# Shaping a minibinder against a Sphingobium helix-turn-helix protein

The starting design is a 94-residue helical minibinder that rests its first and third helices against the target, a helix-turn-helix protein from an unclassified Sphingobium.

Target sequence: MTRPISTDARHEHFAYCVQLFGGTTAFSRRLGIDERAIRRFINGERPIGDRLLEDTAKALRLLIAEATKAEEQIAAILQGSPTDPS

Starting design: MSKSARRKQLRQILKILQRILKILQLLAILLLKNGSNVSDSQKKELAAKYKAAQKASIKLEKKAKNGNASIDDYKEFTEAVRQLREAIESIISS

A model of the two together, with the target as the first chain:
Amino acid sequence: MTRPISTDARHEHFAYCVQLFGGTTAFSRRLGIDERAIRRFINGERPIGDRLLEDTAKALRLLIAEATKAEEQIAAILQGSPTDPS
Amino acid sequence: MSKSARRKQLRQILKILQRILKILQLLAILLLKNGSNVSDSQKKELAAKYKAAQKASIKLEKKAKNGNASIDDYKEFTEAVRQLREAIESIISS
Repeated sequence: MTRPISTDARHEHFAYCVQLFGGTTAFSRRLGIDERAIRRFINGERPIGDRLLEDTAKALRLLIAEATKAEEQIAAILQGSPTDPS
Repeated sequence: MSKSARRKQLRQILKILQRILKILQLLAILLLKNGSNVSDSQKKELAAKYKAAQKASIKLEKKAKNGNASIDDYKEFTEAVRQLREAIESIISS
């Protein structure tokens, strides 16, 4: 991606990340941010700062880790063996 | 395990895999549209894994609704989800 970072680009990115977590309520629970504040960020009523983006990226990495663990557990159930070697 | 308990377990597995798939598909779209430093080769692989996982999901859901889903169908979907996640992780950690 080579397009410049703009206020609209930050808001679009943030809104998409909120969707990744399952919507405003799910995002609020995971990051500890009030739902009304999240809607204001999405609507462009509040600027998206670097710290919010960093916290969002950290939470996204944790979400991927949780998905990985769930996938491994499911694979073990389907094969009739534990997730780890046993 | 009773047949009823196993059907409930498989139904739960389907729901969890579909939630994981939705997360991974949304992330894949983000990387395809806005990802910095994602090579054309990586984009091609990511798109292929996206489509394969979506196809496996549709196939399994249809079979499950008709009562025709096998354990192998669940394994196939699980593997497709794993391959998509690995493609995403390869891009993110590069």

Binder helix 1 lays a stripe of leucines and isoleucines across the target, from I77 and I74 past L63 to L20 and Y16. Binder helix 3 follows the target from L78 to I64. Every structure and binding outcome here is computed, not measured.

Each candidate carries one or two substitutions in the binder and is compared with the parent, the best design so far.

## Along the two helices

How is L10A predicted to affect complex formation? It is strongly disfavoured. Binder L10, in helix 1, only grazes target L78, yet with alanine no reliable pose emerges. So small a contact does not explain the loss; the leucine may support the binder's own fold.

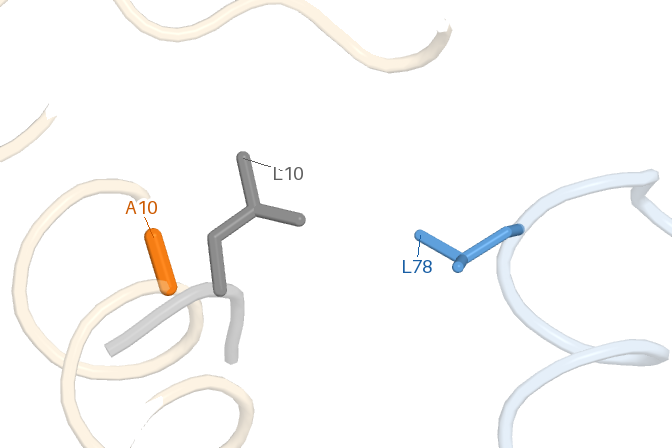
L10A laid onto the parent's pose near target L78, with the old side chain gray, the new one orange and target residues blue. The close-ups each come from a single predicted structure, whose polar contacts are dashed; a bond that most other predictions lack is treated as absent in the text.

Would the R85K candidate be expected to bind less well than the parent? Yes, far less well, with no dependable pose. Binder R85, in helix 3, hydrogen-bonds to target T68 and forms a salt bridge with target E71. Lysine keeps the charge, so arginine's reach and broad, flat tip probably matter too.

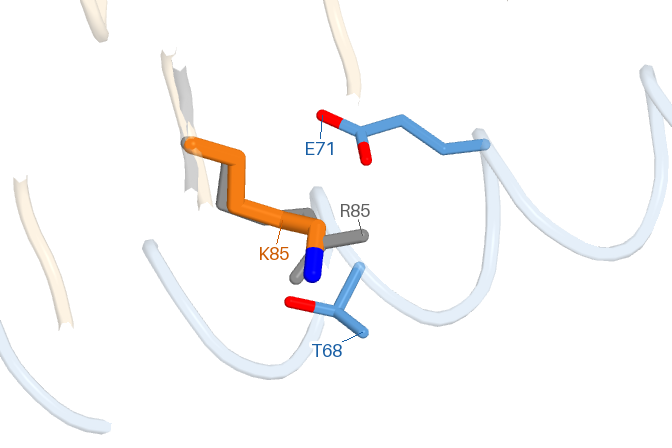
R85K laid onto the parent's pose beside target T68 and E71.

Is predicted binding enhanced by L27V with R85V? No, it is greatly diminished, and the pose is uncertain. Binder L27 nestles among target L20, L60 and I64, which a shorter valine may not reach. Valine at 85 also cannot form the salt bridge, so either substitution could be responsible.

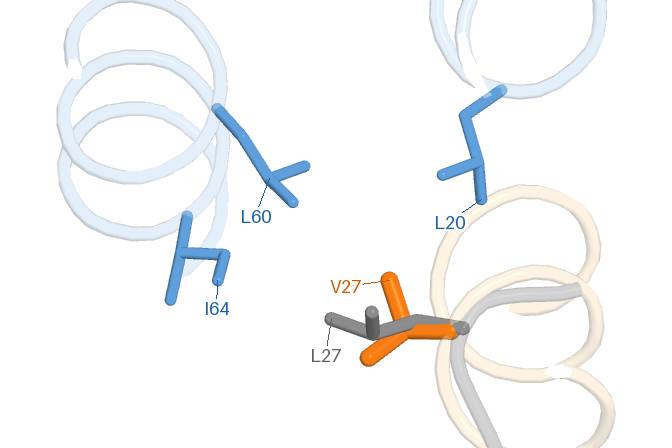
L27V laid onto the parent's pose among target L20, L60 and I64.

With K33M and K75E, does the modelled binder still hold on as well? No, it holds far less well and finds no convincing pose. Binder K33 has no lasting target contact in the parent, while K75 lies against target L78 and Q79. Both positive charges go at once, so their effects cannot be separated.

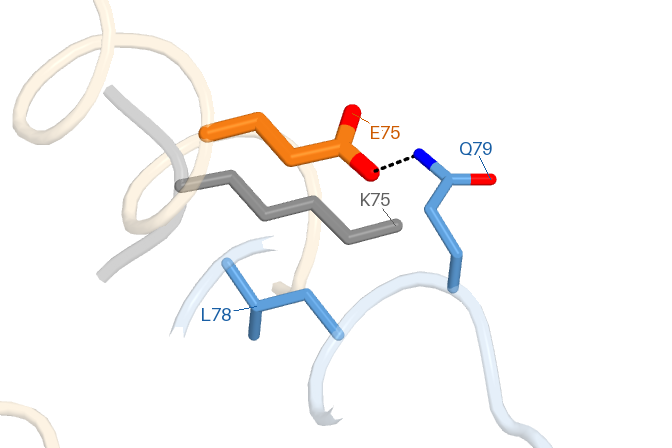
K75E beside target L78 and Q79.

What are I13V and L30I likely to do to binding? They are predicted to diminish it sharply. Binder V13 still meets target I74, but I30 keeps only Y16 of leucine's two target partners, losing H13. Binder L26 also loses its backbone hydrogen bond to Y16, and helix 3 loses contact with target A75 and Q79. Even modest changes in shape appear to disturb this stripe.

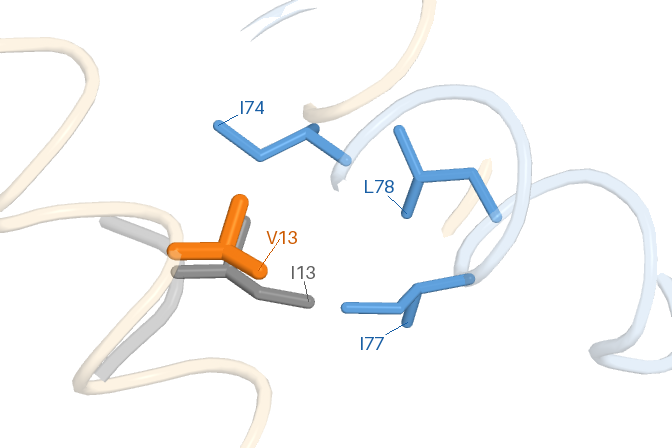
I13V near target I74, I77 and L78.

## Around target I64 to L78

What is the predicted effect of E89K on complex formation? It is disfavoured. Binder E89, in helix 3, leans on target I64, whereas lysine makes no stable contact. Binder K33 gains a salt bridge to target E12, but the hydrogen bonds from binder L26 and R85 disappear. A positive charge one turn from R85 may unsettle that arginine.

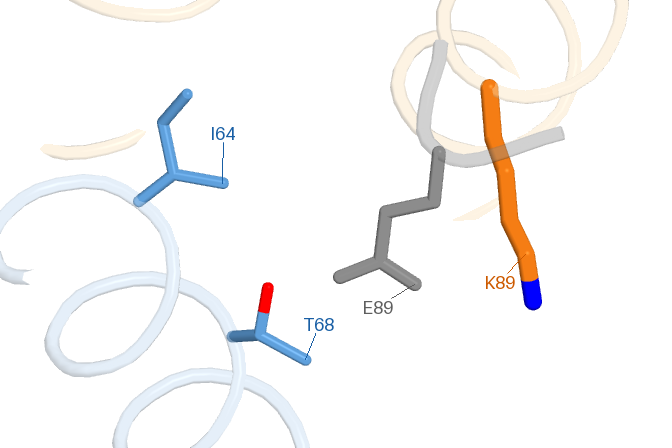
E89K near target I64 and T68.

Would L24F with E89Q be expected to bind less well than the parent? No, it would bind better. Binder L24, in helix 1, only brushes target E71, while phenylalanine settles against target A67, whose small side chain plausibly leaves room for a ring. Binder I20 adds contact with target A70. The neutral Q89 just skims target T68, and R85 loses its hydrogen bond there. Neither substitution can be credited alone, and both carry forward in the new parent.

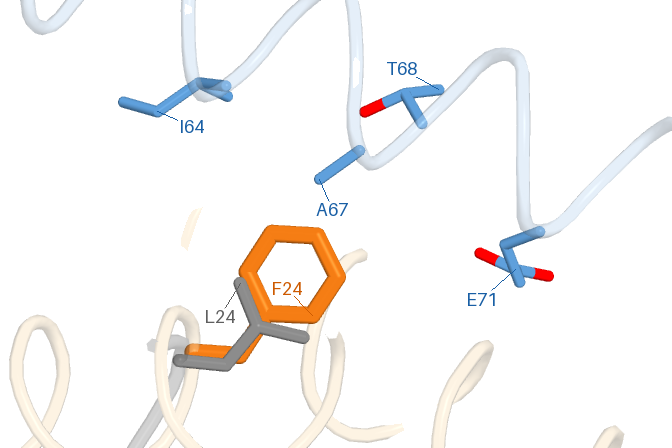
L24F among target I64, A67, T68 and E71.

Is binding enhanced in the model by L17M with K75E? No, it is diminished. Binder M17 retains leucine's contact with target I74 and adds E71, while E75 still lies against target L78. Binder T78 shifts from target A75 to L78, and R82 gains a backbone hydrogen bond with target E71. These contacts give no clear reason for the decline.

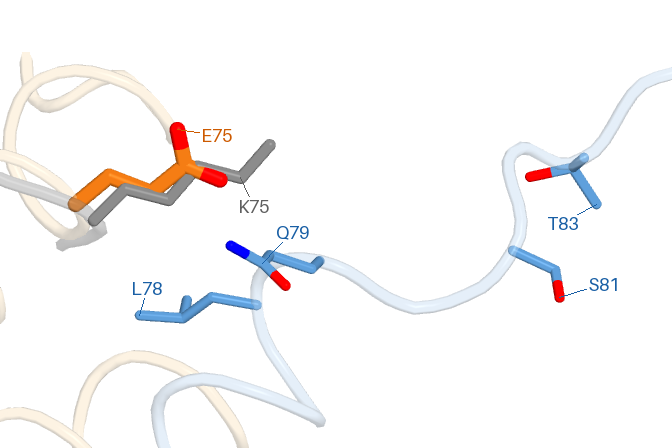
K75E near target L78, Q79, S81 and T83.

## Target Y16, L20 and beyond

Is the I29E candidate predicted to hold on as well as the parent? No, it holds less well. Binder I29 sits against target Y16, and glutamate lets that contact go. The aromatic ring probably suits a nonpolar neighbour better than a charge that prefers water.

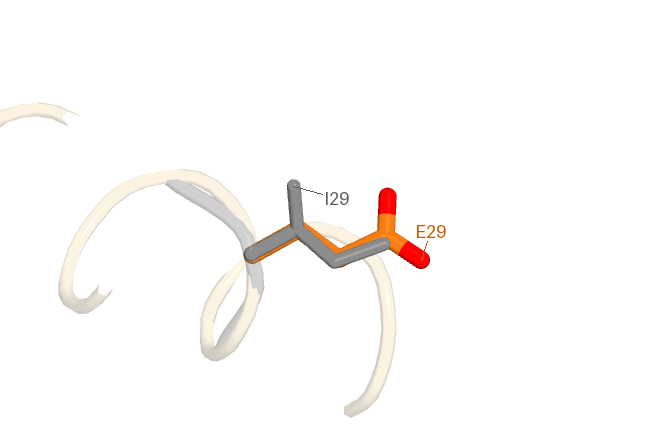
I29E, with the old binder laid onto the new pose and no target residue close enough to draw.

What is R19T likely to do to binding? The prediction is that it weakens it. In this parent, binder R19 hydrogen-bonds to the backbone of target L20 and F21, at the end of a helix, where free carbonyls commonly welcome a positive donor. Threonine makes no lasting contact, presumably because it is too short.

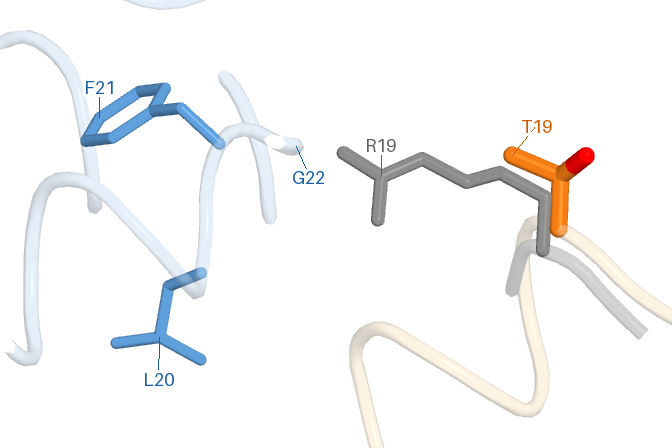
R19T near target L20, F21 and G22.

How should I23V with L30G affect complex formation? It is predicted to be strongly disfavoured. Binder V23 keeps target L63 but loses L20. G30 makes a backbone hydrogen bond to target Y16, yet has no side chain to replace leucine's packing on H13 and Y16. Binder L26 and I29 stop packing against Y16 too. Lost nonpolar coverage is a plausible cause, and glycine may also loosen the helix.

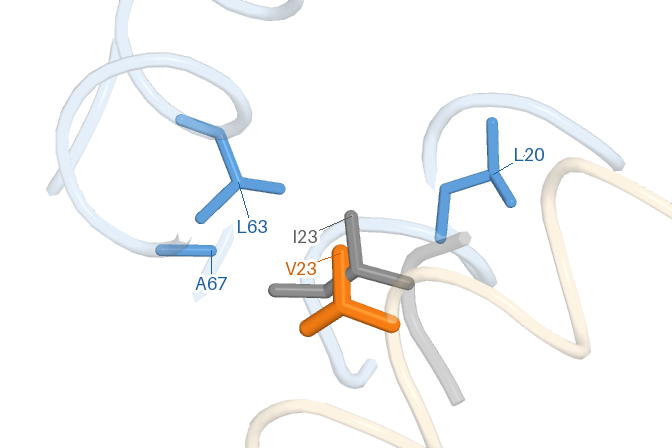
I23V beside target L20, L63 and A67.

Would Y74M with R85Y be expected to bind less well? Yes, far less well, leaving no trustworthy pose. In the parent, binder Y74 covers target L78 and R85 pairs with target E71. Methionine gives up the ring and tyrosine the charge. The result fits a need for arginine at 85, without isolating it.

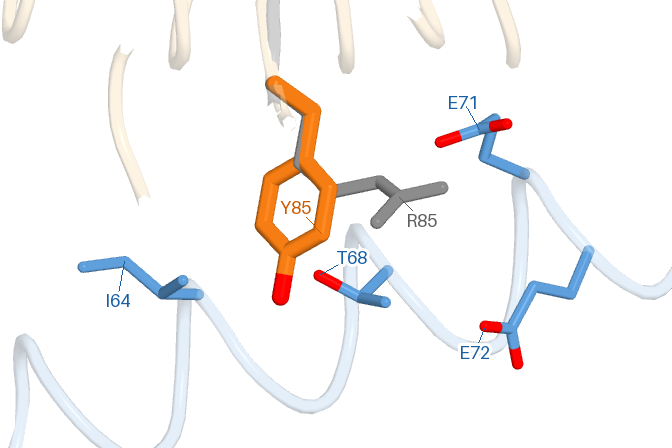
R85Y laid onto the parent's pose near target I64, T68, E71 and E72.

Is predicted binding enhanced by L26W? No, it is essentially unaltered. Tryptophan keeps leucine's contacts with target Y16 and L20, including the backbone hydrogen bond, and adds Q19. This helix 1 position seems to accept bulk without rewarding it, so the parent keeps leucine.

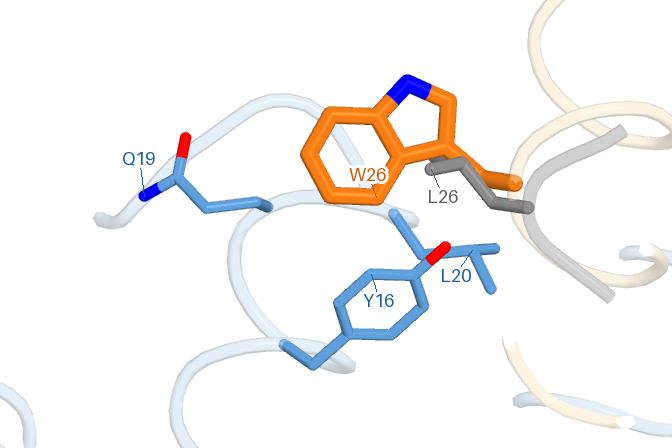
L26W against target Y16, Q19 and L20.

## Helix 3 and the edges of the interface

Does the K75P candidate still hold on as well in the model? No, it holds far less well. Proline loses lysine's contact with target L78, and the interface rearranges: binder I13 and I71 reach L78, while binder I20, T78 and R82 lose target A67, A75 and E71, respectively. Proline lacks the backbone hydrogen a helix needs, so it may distort helix 3.

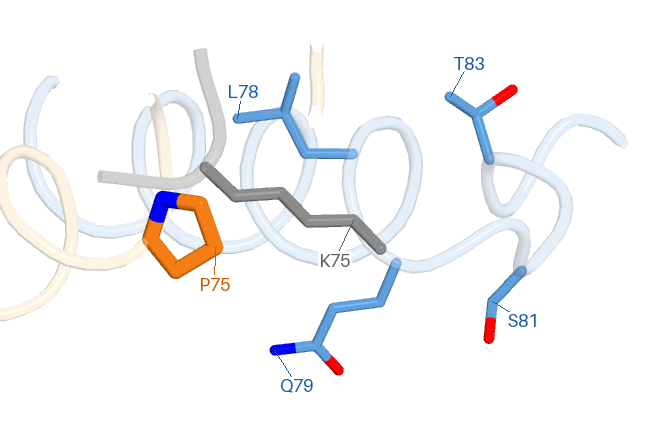
K75P near target L78, Q79, S81 and T83.

What are Y74F and R82L likely to do to binding? They are predicted to diminish it greatly. Binder F74 still covers target L78, and L82 still meets target E71, even adding a backbone hydrogen bond. The contacts do not account for the drop, though removing a positive charge beside E71 could contribute.

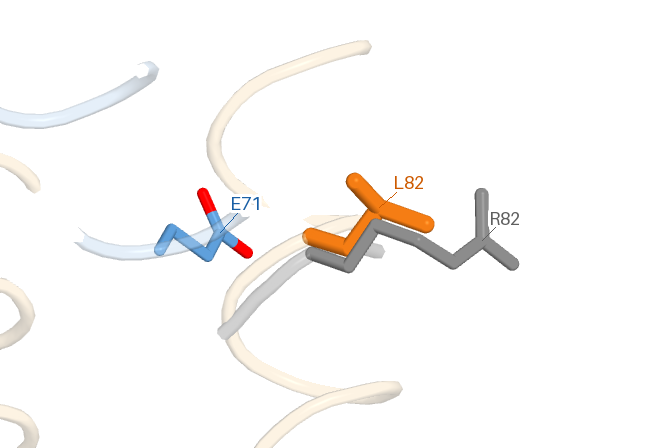
R82L beside target E71.

What do I20H and R85Q predict for complex formation? It is strongly disfavoured. Binder H20 hydrogen-bonds to target E71 but loses isoleucine's contact with A70. Q85 hydrogen-bonds to target T68 but gives up the salt bridge, and binder T78 and R82 lose their contacts. The new hydrogen bonds apparently cannot make up for the lost packing and charge pairing.

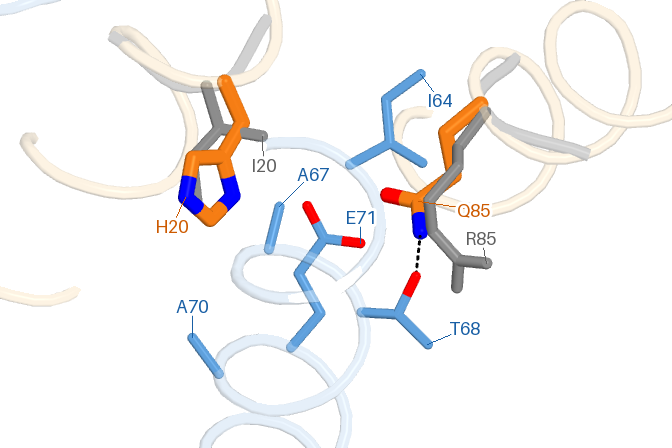
I20H and R85Q near target I64, A67, T68, A70 and E71, with the old binder laid onto the new pose.

Would the V81L candidate be expected to bind less well? Yes, less well. Either side chain makes only glancing contact with target E71, but with leucine, binder T78 loses target A75 and R82 loses E71. The extra bulk may nudge helix 3 out of place.

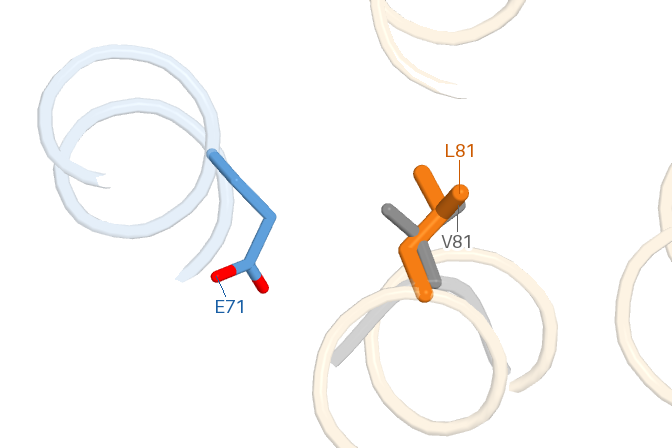
V81L beside target E71.

Is predicted binding enhanced by N34F? Yes, it is enhanced. Binder N34 has no persistent target contact, whereas phenylalanine lies against target A9, E12, H13 and Y16. Neighbouring binder K33 gains a salt bridge to E12 and packs against Y16, although binder I20 loses target A67 and L26 stops packing against Y16. The ring probably helps by extending the nonpolar stripe over uncovered surface, and it carries forward.

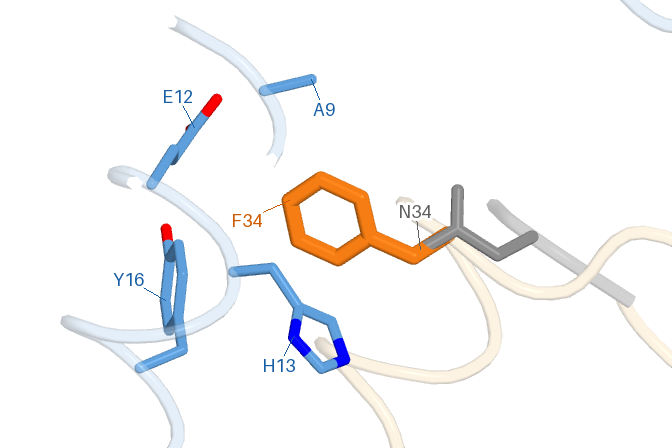
N34F against target A9, E12, H13 and Y16.

## What this target wants

The best design combines L24F, E89Q and N34F. It has a confidently modelled interface and is predicted to bind far better than the starting design.

Final design: MSKSARRKQLRQILKILQRILKIFQLLAILLLKFGSNVSDSQKKELAAKYKAAQKASIKLEKKAKNGNASIDDYKEFTEAVRQLREAIQSIISS

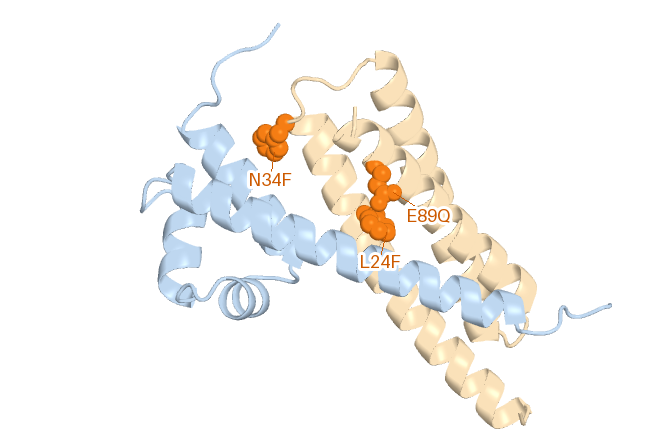
The final complex, with the target pale blue, the binder pale orange and side chains that differ from the start as orange spheres.

The predictions favour a long nonpolar stripe on binder helix 1. Binder I13, I16 and L17 cover target I74; I23 and L27 meet the patch of target L20, L60, L63 and I64; and I29 and L30 cover target Y16. They favour an aromatic ring at binder 34, against target A9 to Y16, and one at 24, over target A67, though the latter is tested only with Q89.

They also favour arginine at binder 85 for target E71, since every candidate replacing it fares far worse. Binder Y74 and K75 are best kept against target L78, with a compact valine at 81. Leucine at 10 and arginine at 19 are favoured too, although neither is among the final design's main contacts.

The predictions argue against shrinking the stripe's side chains, placing glutamate at binder 29 or lysine at 89, and putting proline within helix 3. Extra contacts alone do not ensure a better prediction, as tryptophan at binder 26 shows.